Student: The target is ribosomal protein S18 acetylase RimI from Pseudidiomarina.

Target sequence: MAFDIRPASRQDVEQLAALEFQTYGADGYPSALFYQALVQWPDGFFVATRGQQVCGYVLATPGTDHTLWVMSLLIAESARGQGIGRQLMQYLLDQLRAKPTNYTQIALTVAPDNQHALRLYQQLGFQQRESIPNFMGPQHDRLLLIATIQ

Starting minibinder: GITFEELLRDFREYRRNGSDLSKSFSFPFFENGSPFYRSFFNFLFRFMDNKLRLSPSSEEDEDDEDGFTEEQLEEIERVFRAALRRADVVVLDD

Here is the predicted structure of the unmutated complex.
């Protein structure tokens, strides 16, 4: 079945909060964060849907230094393996590049041993800029990846 | 690495210094790290600061050096922990 990608809206927030809880338990983003993101940063917030069901989302928010920061990219477990994560990221990049914007680049971090994510991000044009050892303590290294917008 | 206590200390300074990230960071992580970490925490600090300022309680006094309530500390820790774990897990498949 086909998936649609569109800007997030208020009707999506409770499903997004449920998806977060299902994936991360109590460590998931609360619904209040999503409501705030809709008001303050709607241009970086997209959902993938199948009918009325939210299957995944991407949230990128403004930072400093003309950089957008990918805060989350999450695909429902039942919807994984279908290219939705790639399509969400590509849609975000295409939207940002199609409009005049103050942002010159978009950034994210990824665990070095997550080869699937690394390959995906590299295919989307992200390049490794920095290795960050021991981000959250021993054995929690991160790679900082950046793609240009303009 | 970064501990929650270090993040909370910087968040308190962020709030005291008029929500200016450039003045609040004393962590080697921010001083020696990429400017992109400042962007990462800018969203989180702003989100939490806005949430706490909308509280109907006496915490409206921004000069107050009172600590956060236990409920506030739990919420701050939960949101920061979630965001730090997001930085570890961004894409799960294709």
């Amino acid at each position: 079945m086909a998936f649609d990608i569109r800007p997030a809206s208020r009707q999506d927030v409770e499903q997004l909060a449920a998806l977060e809880f299902q994936t991360y338990g109590a460590d998931g983003y609360p619904s209040a964060l999503f409501y705030q993101a809709l008001v303050q940063w709607p241009d970086g917030f997209f959902v993938a849907t199948r009918g009325q069901q939210v299957c995944g989302y991407v949230l990128a928010t403004p930072g400093t230094d003309h950089t957008l920061w990918v805060m989350s990219l999450l695909i429902a477990e039942s919807a994984r393996g279908q290219g939705i994560g790639r399509q969400l990221m590509q849609y975000l990049l295409d939207q940002l590049r199609a409009k005049p914007t103050n942002y010159t680049q978009i950034a994210l971090t990824v665990a070095p041993d997550n080869q699937h994510a690394l390959r995906l991000y590299q295919q989307l044009g992200f390049q490794q800029r920095e290795s960050i050892p021991n981000f959250m303590g021993p054995q929690h290294d991160r790679l900082l990846l950046i793609a240009t917008i303009q | 690495g970064i501990t929650f206590e270090e993040l909370l200390r910087d968040f308190r300074e962020y709030r005291r210094n008029g929500s200016d990230l450039s003045k609040s960071f004393s962590f080697p992580f921010f001083e020696n790290g990429s400017p992109f970490y400042r962007s990462f925490f800018n969203f989180l600090f702003r989100f939490m600061d806005n949430k706490l300022r909308l509280s109907p309680s006496s915490e409206e006094d921004e000069d107050d050096e009172d600590g956060f309530t236990e409920e506030q500390l739990e919420e701050i820790e939960r949101v920061f922990r979630a965001a730090l774990r997001r930085a570890d897990v961004v894409v799960l498949d294709d």

Tutor: Every structure, gain, loss and tie we discuss is calculated rather than measured.

Student: What does the binder mutation Asn50 to Gly do?

Tutor: Computed binding goes up sharply. Asn50, in binder helix 3, only grazes target Gln36, whereas Gly50 makes a backbone hydrogen bond to it. Binder Arg46 also gains one to target Gln40, though a few contacts elsewhere disappear. Removing the side chain may let the helix settle closer. This becomes the working design.

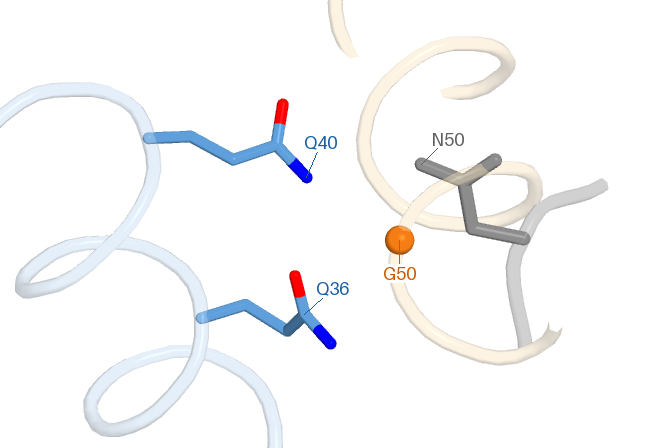
Binder Asn50 to Gly near target Gln36 and Gln40, with the old side chain gray, the new residue orange and target residues blue. Dashes in these pictures mark polar contacts in a single prediction; the text counts only contacts that most of the models share.

Student: And Phe36 to Val, in the same helix?

Tutor: It is expected to help, and we keep it. Val retains Phe's contacts with target Trp69, Thr109, Ile132 and Phe135, and adds Leu144. A compact hydrophobic group seems to fit this largely nonpolar patch better than a ring.

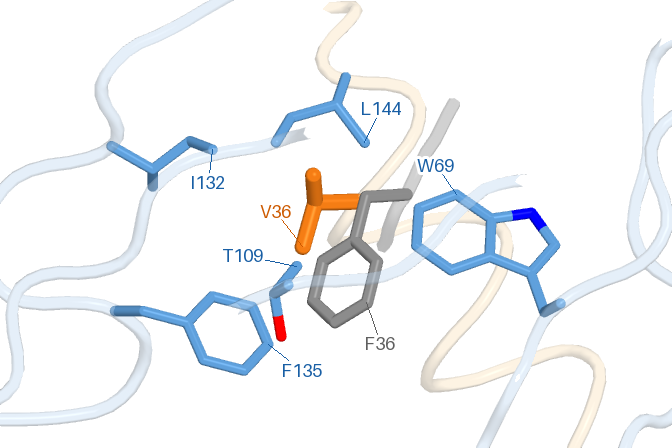
Phe36 to Val, with target Trp69, Thr109, Ile132, Phe135 and Leu144.

Student: What about Asp88 to Phe, in the binder's tail loop?

Tutor: The calculation strongly disfavors it. Asp88 only brushes target Met71, Leu73, Thr109 and Arg142, and with Phe the binder has no reliable placement. Such light contacts don't explain the loss, so Asp stays for now.

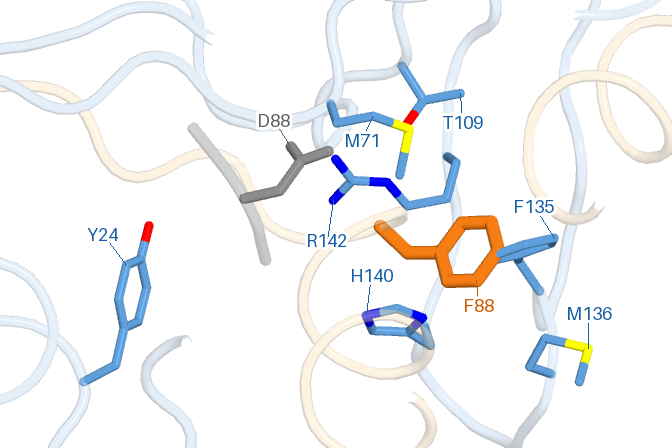
Asp88 to Phe, overlaid on the earlier pose near target Met71, Thr109 and Arg142.

Student: How does Phe43 to Met fare?

Tutor: It scores far below the working design. Phe43, in helix 3, nestles among target Leu33, Trp41, Thr61 and Met71, while the Met mutant yields no trustworthy complex. A flexible chain may fill that pocket less well than a flat ring.

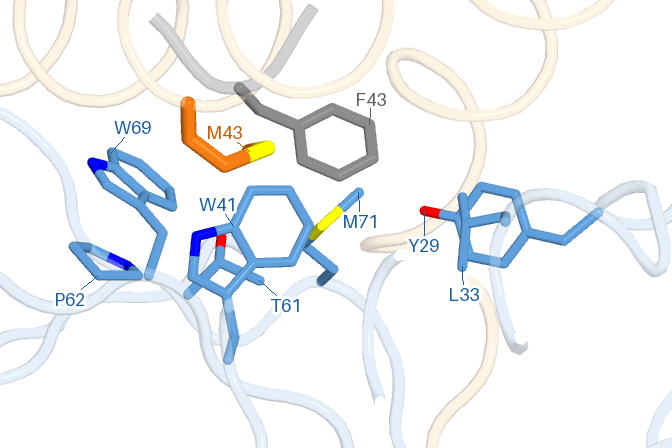
Phe43 to Met, with target Leu33, Trp41, Thr61 and Met71.

Student: Suppose we combine Ser39 to Ala, Arg46 to Ala and Asp88 to Phe.

Tutor: Together they are computed to be favorable, and all three enter the working design. Ala39 still touches target Trp69 but loses serine's hydrogen bond to it. Ala46 keeps the backbone bond to target Gln40. Phe88 now lies against target Trp69, Met71 and Phe135, with a backbone hydrogen bond to Thr109.

Since Phe88 alone is disfavored, its effect depends on one or both alanines. Perhaps trimming residue 39 accommodates the ring beside Trp69, but no mutant isolates that.

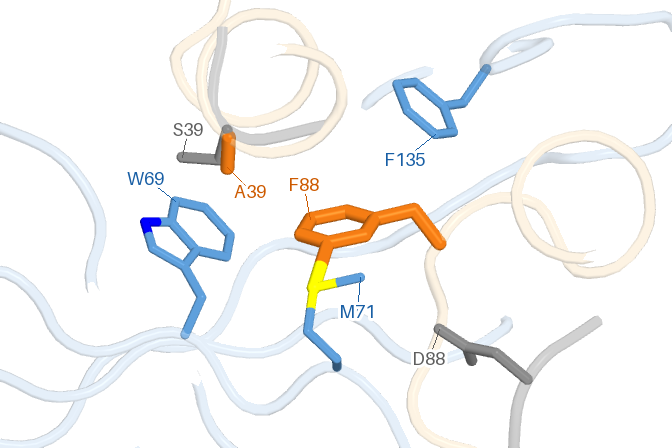
Asp88 to Phe and Ser39 to Ala near target Trp69, Met71 and Phe135, with the old binder overlaid on the new pose.

Student: What happens with Val79 to Glu, Arg85 to Lys and Arg86 to Glu, in helix 5?

Tutor: Computed binding drops steeply, leaving no dependable pose. In the working design, Val79 touches target Pro30, and Arg85 forms a salt bridge with target Asp27. Arg86 pairs with target Glu20, rests against Tyr24 and Tyr29, and hydrogen-bonds to Ser72. Reversing its charge beside Glu20 is a plausible cause, though the other mutations may contribute.

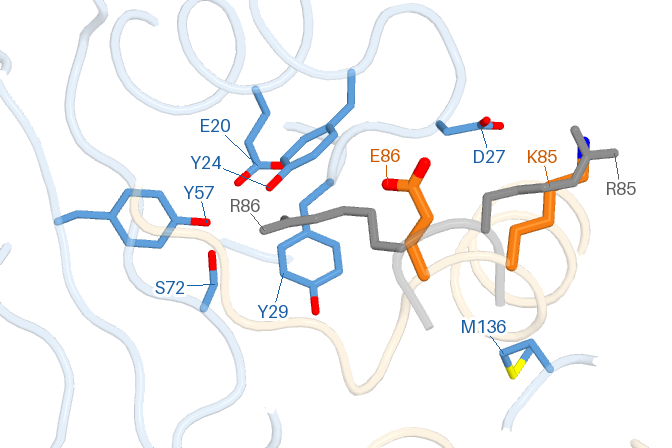
Arg86 to Glu and Arg85 to Lys, with target Glu20, Tyr24, Asp27, Tyr29 and Ser72.

Student: And Pro35 to Ile, Tyr37 to Leu and Arg86 to Ile?

Tutor: These are expected to hurt badly, and the binder's position becomes uncertain. In helix 3, Pro35 has little target contact, but Tyr37 covers target Ile132, Phe135 and Met136. Ile86 cannot supply arginine's salt bridge. Losing Arg86 is common to this mutant and the previous one, which is suggestive without being proof.

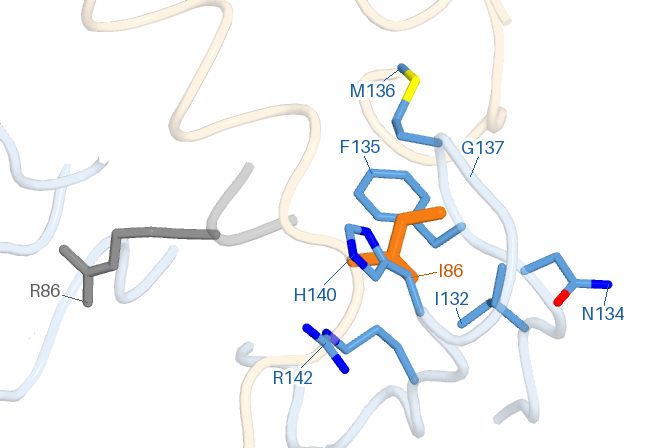
Arg86 to Ile, overlaid on the earlier pose, with target Phe135, Met136, His140 and Arg142.

Student: What does Phe43 to Leu give?

Tutor: A result far below the working design. Leu still reaches target Trp41, Thr61 and Met71 but misses Leu33, and binder Phe40 loses target Phe135. Taken with Met, this suggests the pocket needs the ring's size and shape as well as hydrophobicity.

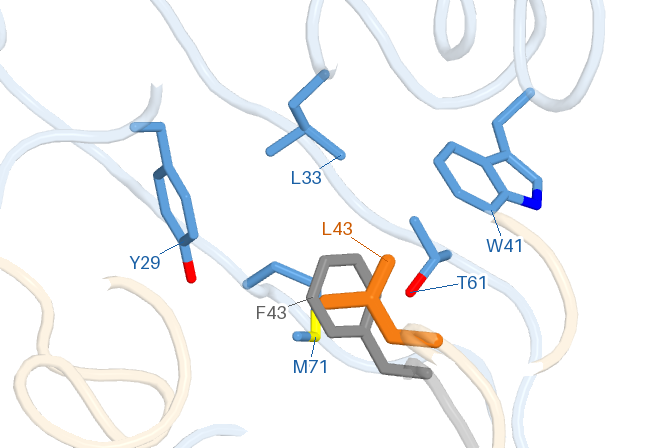
Phe43 to Leu, with target Leu33, Trp41, Thr61 and Met71.

Student: How about Phe47 to Thr, Val79 to Tyr and Asp93 to Trp?

Tutor: The set is computed to be highly unfavorable, with no convincing arrangement on the target. Phe47, a helical turn from Phe43, normally contacts target Leu33, Gln36 and Trp41, which small Thr would probably cover poorly. Tyr79 and Trp93 add bulk where the originals meet target Pro30 and Arg80, respectively. We can't separate the effects.

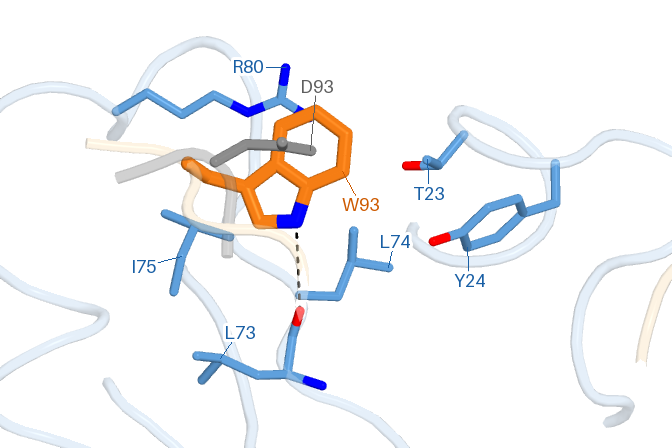
Asp93 to Trp, with target Leu73, Ile75 and Arg80.

Student: And Phe40 to Trp, in helix 3?

Tutor: Computed binding is essentially unchanged. Both rings lie against target Phe135 and Met136, so there seems to be room for more bulk but little reward. Phe stays.

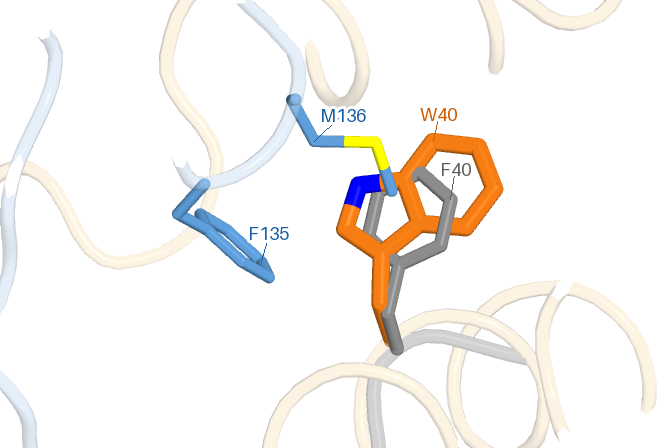
Phe40 to Trp, with target Phe135 and Met136.

Student: What about Leu84 to Lys, in helix 5?

Tutor: It scores about level with the working design and isn't adopted. Lys keeps Leu's contact with target Met136, probably through its hydrocarbon stem. Elsewhere, binder Tyr37 gains a hydrogen bond to that methionine's backbone, while binder Ser34 loses one to target Glu130.

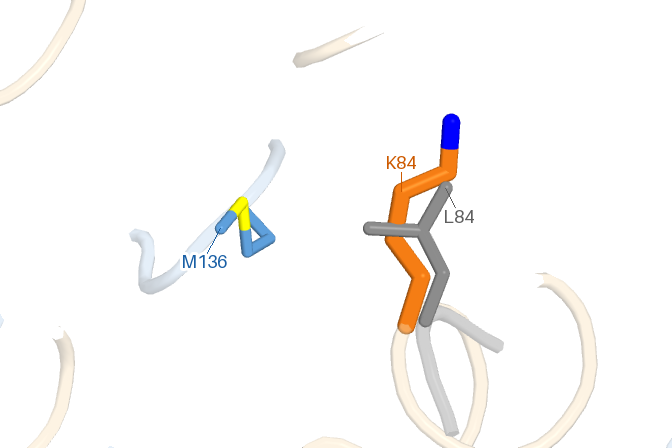
Leu84 to Lys, beside target Met136.

Student: Suppose we make Phe43 to Trp, Phe47 to Ser and Leu92 to Asn.

Tutor: That is heavily disfavored by the calculation, and no credible binding mode emerges. Both phenylalanines covering target Leu33 and Trp41 are replaced, one by a larger ring and one by a small polar group. The tail's Leu92, which touches target Leu73, Ala117, Leu120 and Tyr121, also turns polar. Position 43's sensitivity makes it a suspect, but not the only one.

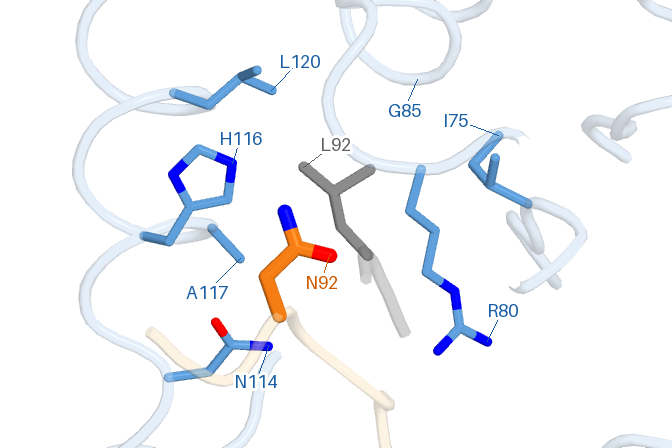
Leu92 to Asn, overlaid on the earlier pose near target Ile75, Ala117 and Leu120.

Student: What does Asn42 to His do in helix 3?

Tutor: It is computed to be neutral. His preserves the hydrogen bond to target Pro62's backbone and adds contact with Gly63. Either polar side chain apparently serves, so Asn remains.

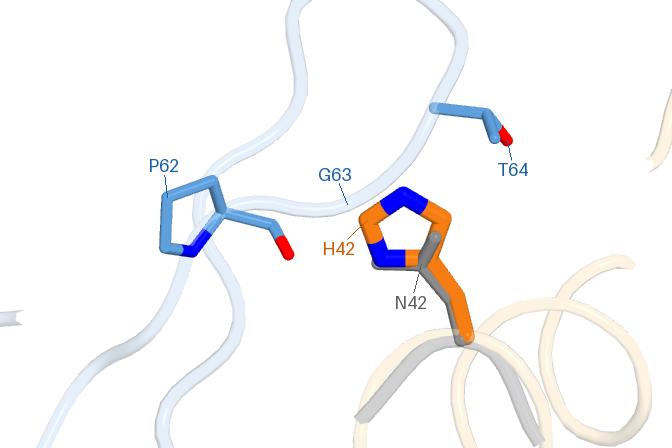
Asn42 to His, with target Pro62, Gly63 and Thr64.

Student: And Leu92 to Glu?

Tutor: It is expected neither to help nor to hurt, so Leu stays. Leu's hydrophobic contacts give way to glancing ones, including with target Leu73, His116 and Leu120. Its snug fit therefore seems dispensable, which points toward the phenylalanines in the Asn92 triple mutant, although Asn isn't tested alone.

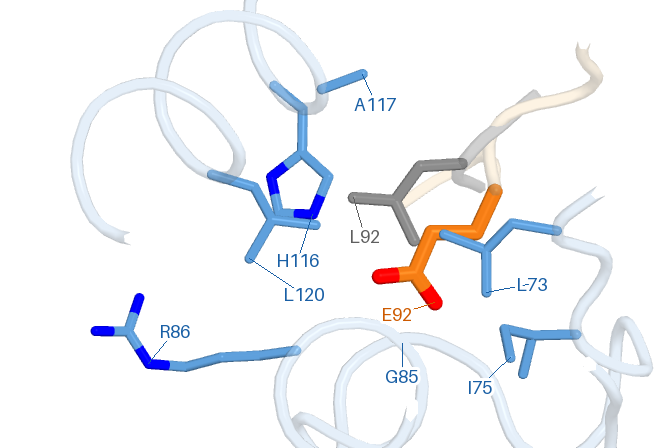
Leu92 to Glu, with target Leu73, Ile75, His116 and Leu120.

Student: How does Val89 to Asp, also in the tail, compare?

Tutor: Computed binding holds roughly steady. Val touches target Arg142, whereas Asp contacts and hydrogen-bonds to target Tyr24. Binder Phe88 also gains a backbone bond to target Met71. The cost of removing water from a charged group may offset these gains, and Val is retained.

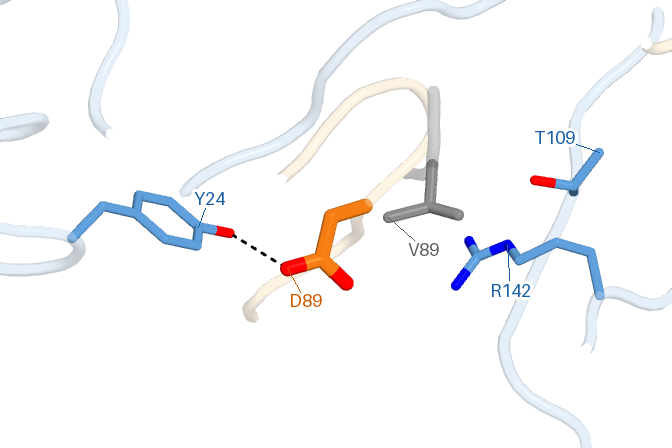
Val89 to Asp, with target Tyr24, Thr109 and Arg142.

Student: Which design is best overall?

Tutor: The one carrying Phe36 to Val, Ser39 to Ala, Arg46 to Ala, Asn50 to Gly and Asp88 to Phe. It scores far above the start, and its interface is confidently predicted.

Final sequence: GITFEELLRDFREYRRNGSDLSKSFSFPFFENGSPVYRAFFNFLFAFMDGKLRLSPSSEEDEDDEDGFTEEQLEEIERVFRAALRRAFVVVLDD

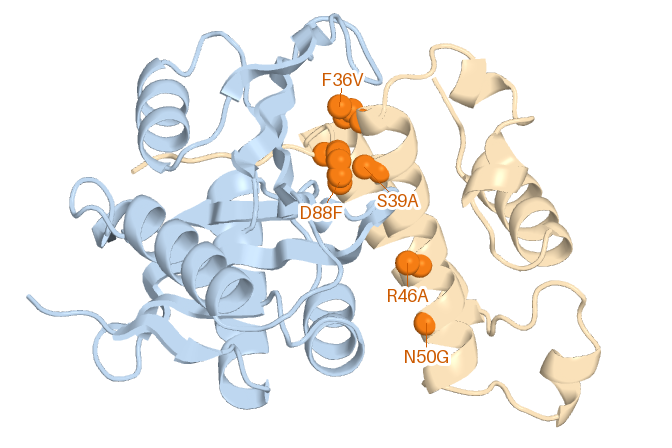
The final complex, with the target pale blue, the binder pale orange and side chains that differ from the start as orange spheres.

Student: So what does this target want from a binder?

Tutor: The predictions favor a closely fitted hydrophobic face on binder helix 3: Phe43 in the pocket by target Leu33 and Trp41, compact Val36 by target Trp69, and Gly50 near target Gln36. They favor Phe88 against target Trp69, Met71 and Phe135 when Ala39 and Ala46 accompany it.

Binder Tyr37 and Phe47 appear to extend the aromatic surface, while Arg85 and Arg86 complement target Asp27 and Glu20. These look worth keeping, though they are only ever changed in groups. Binder positions 40, 42, 84, 89 and 92 each tolerate the single substitution tried.

The calculations argue against Met or Leu at 43, Phe88 without the accompanying mutations, and combinations that remove Phe47 or Arg86.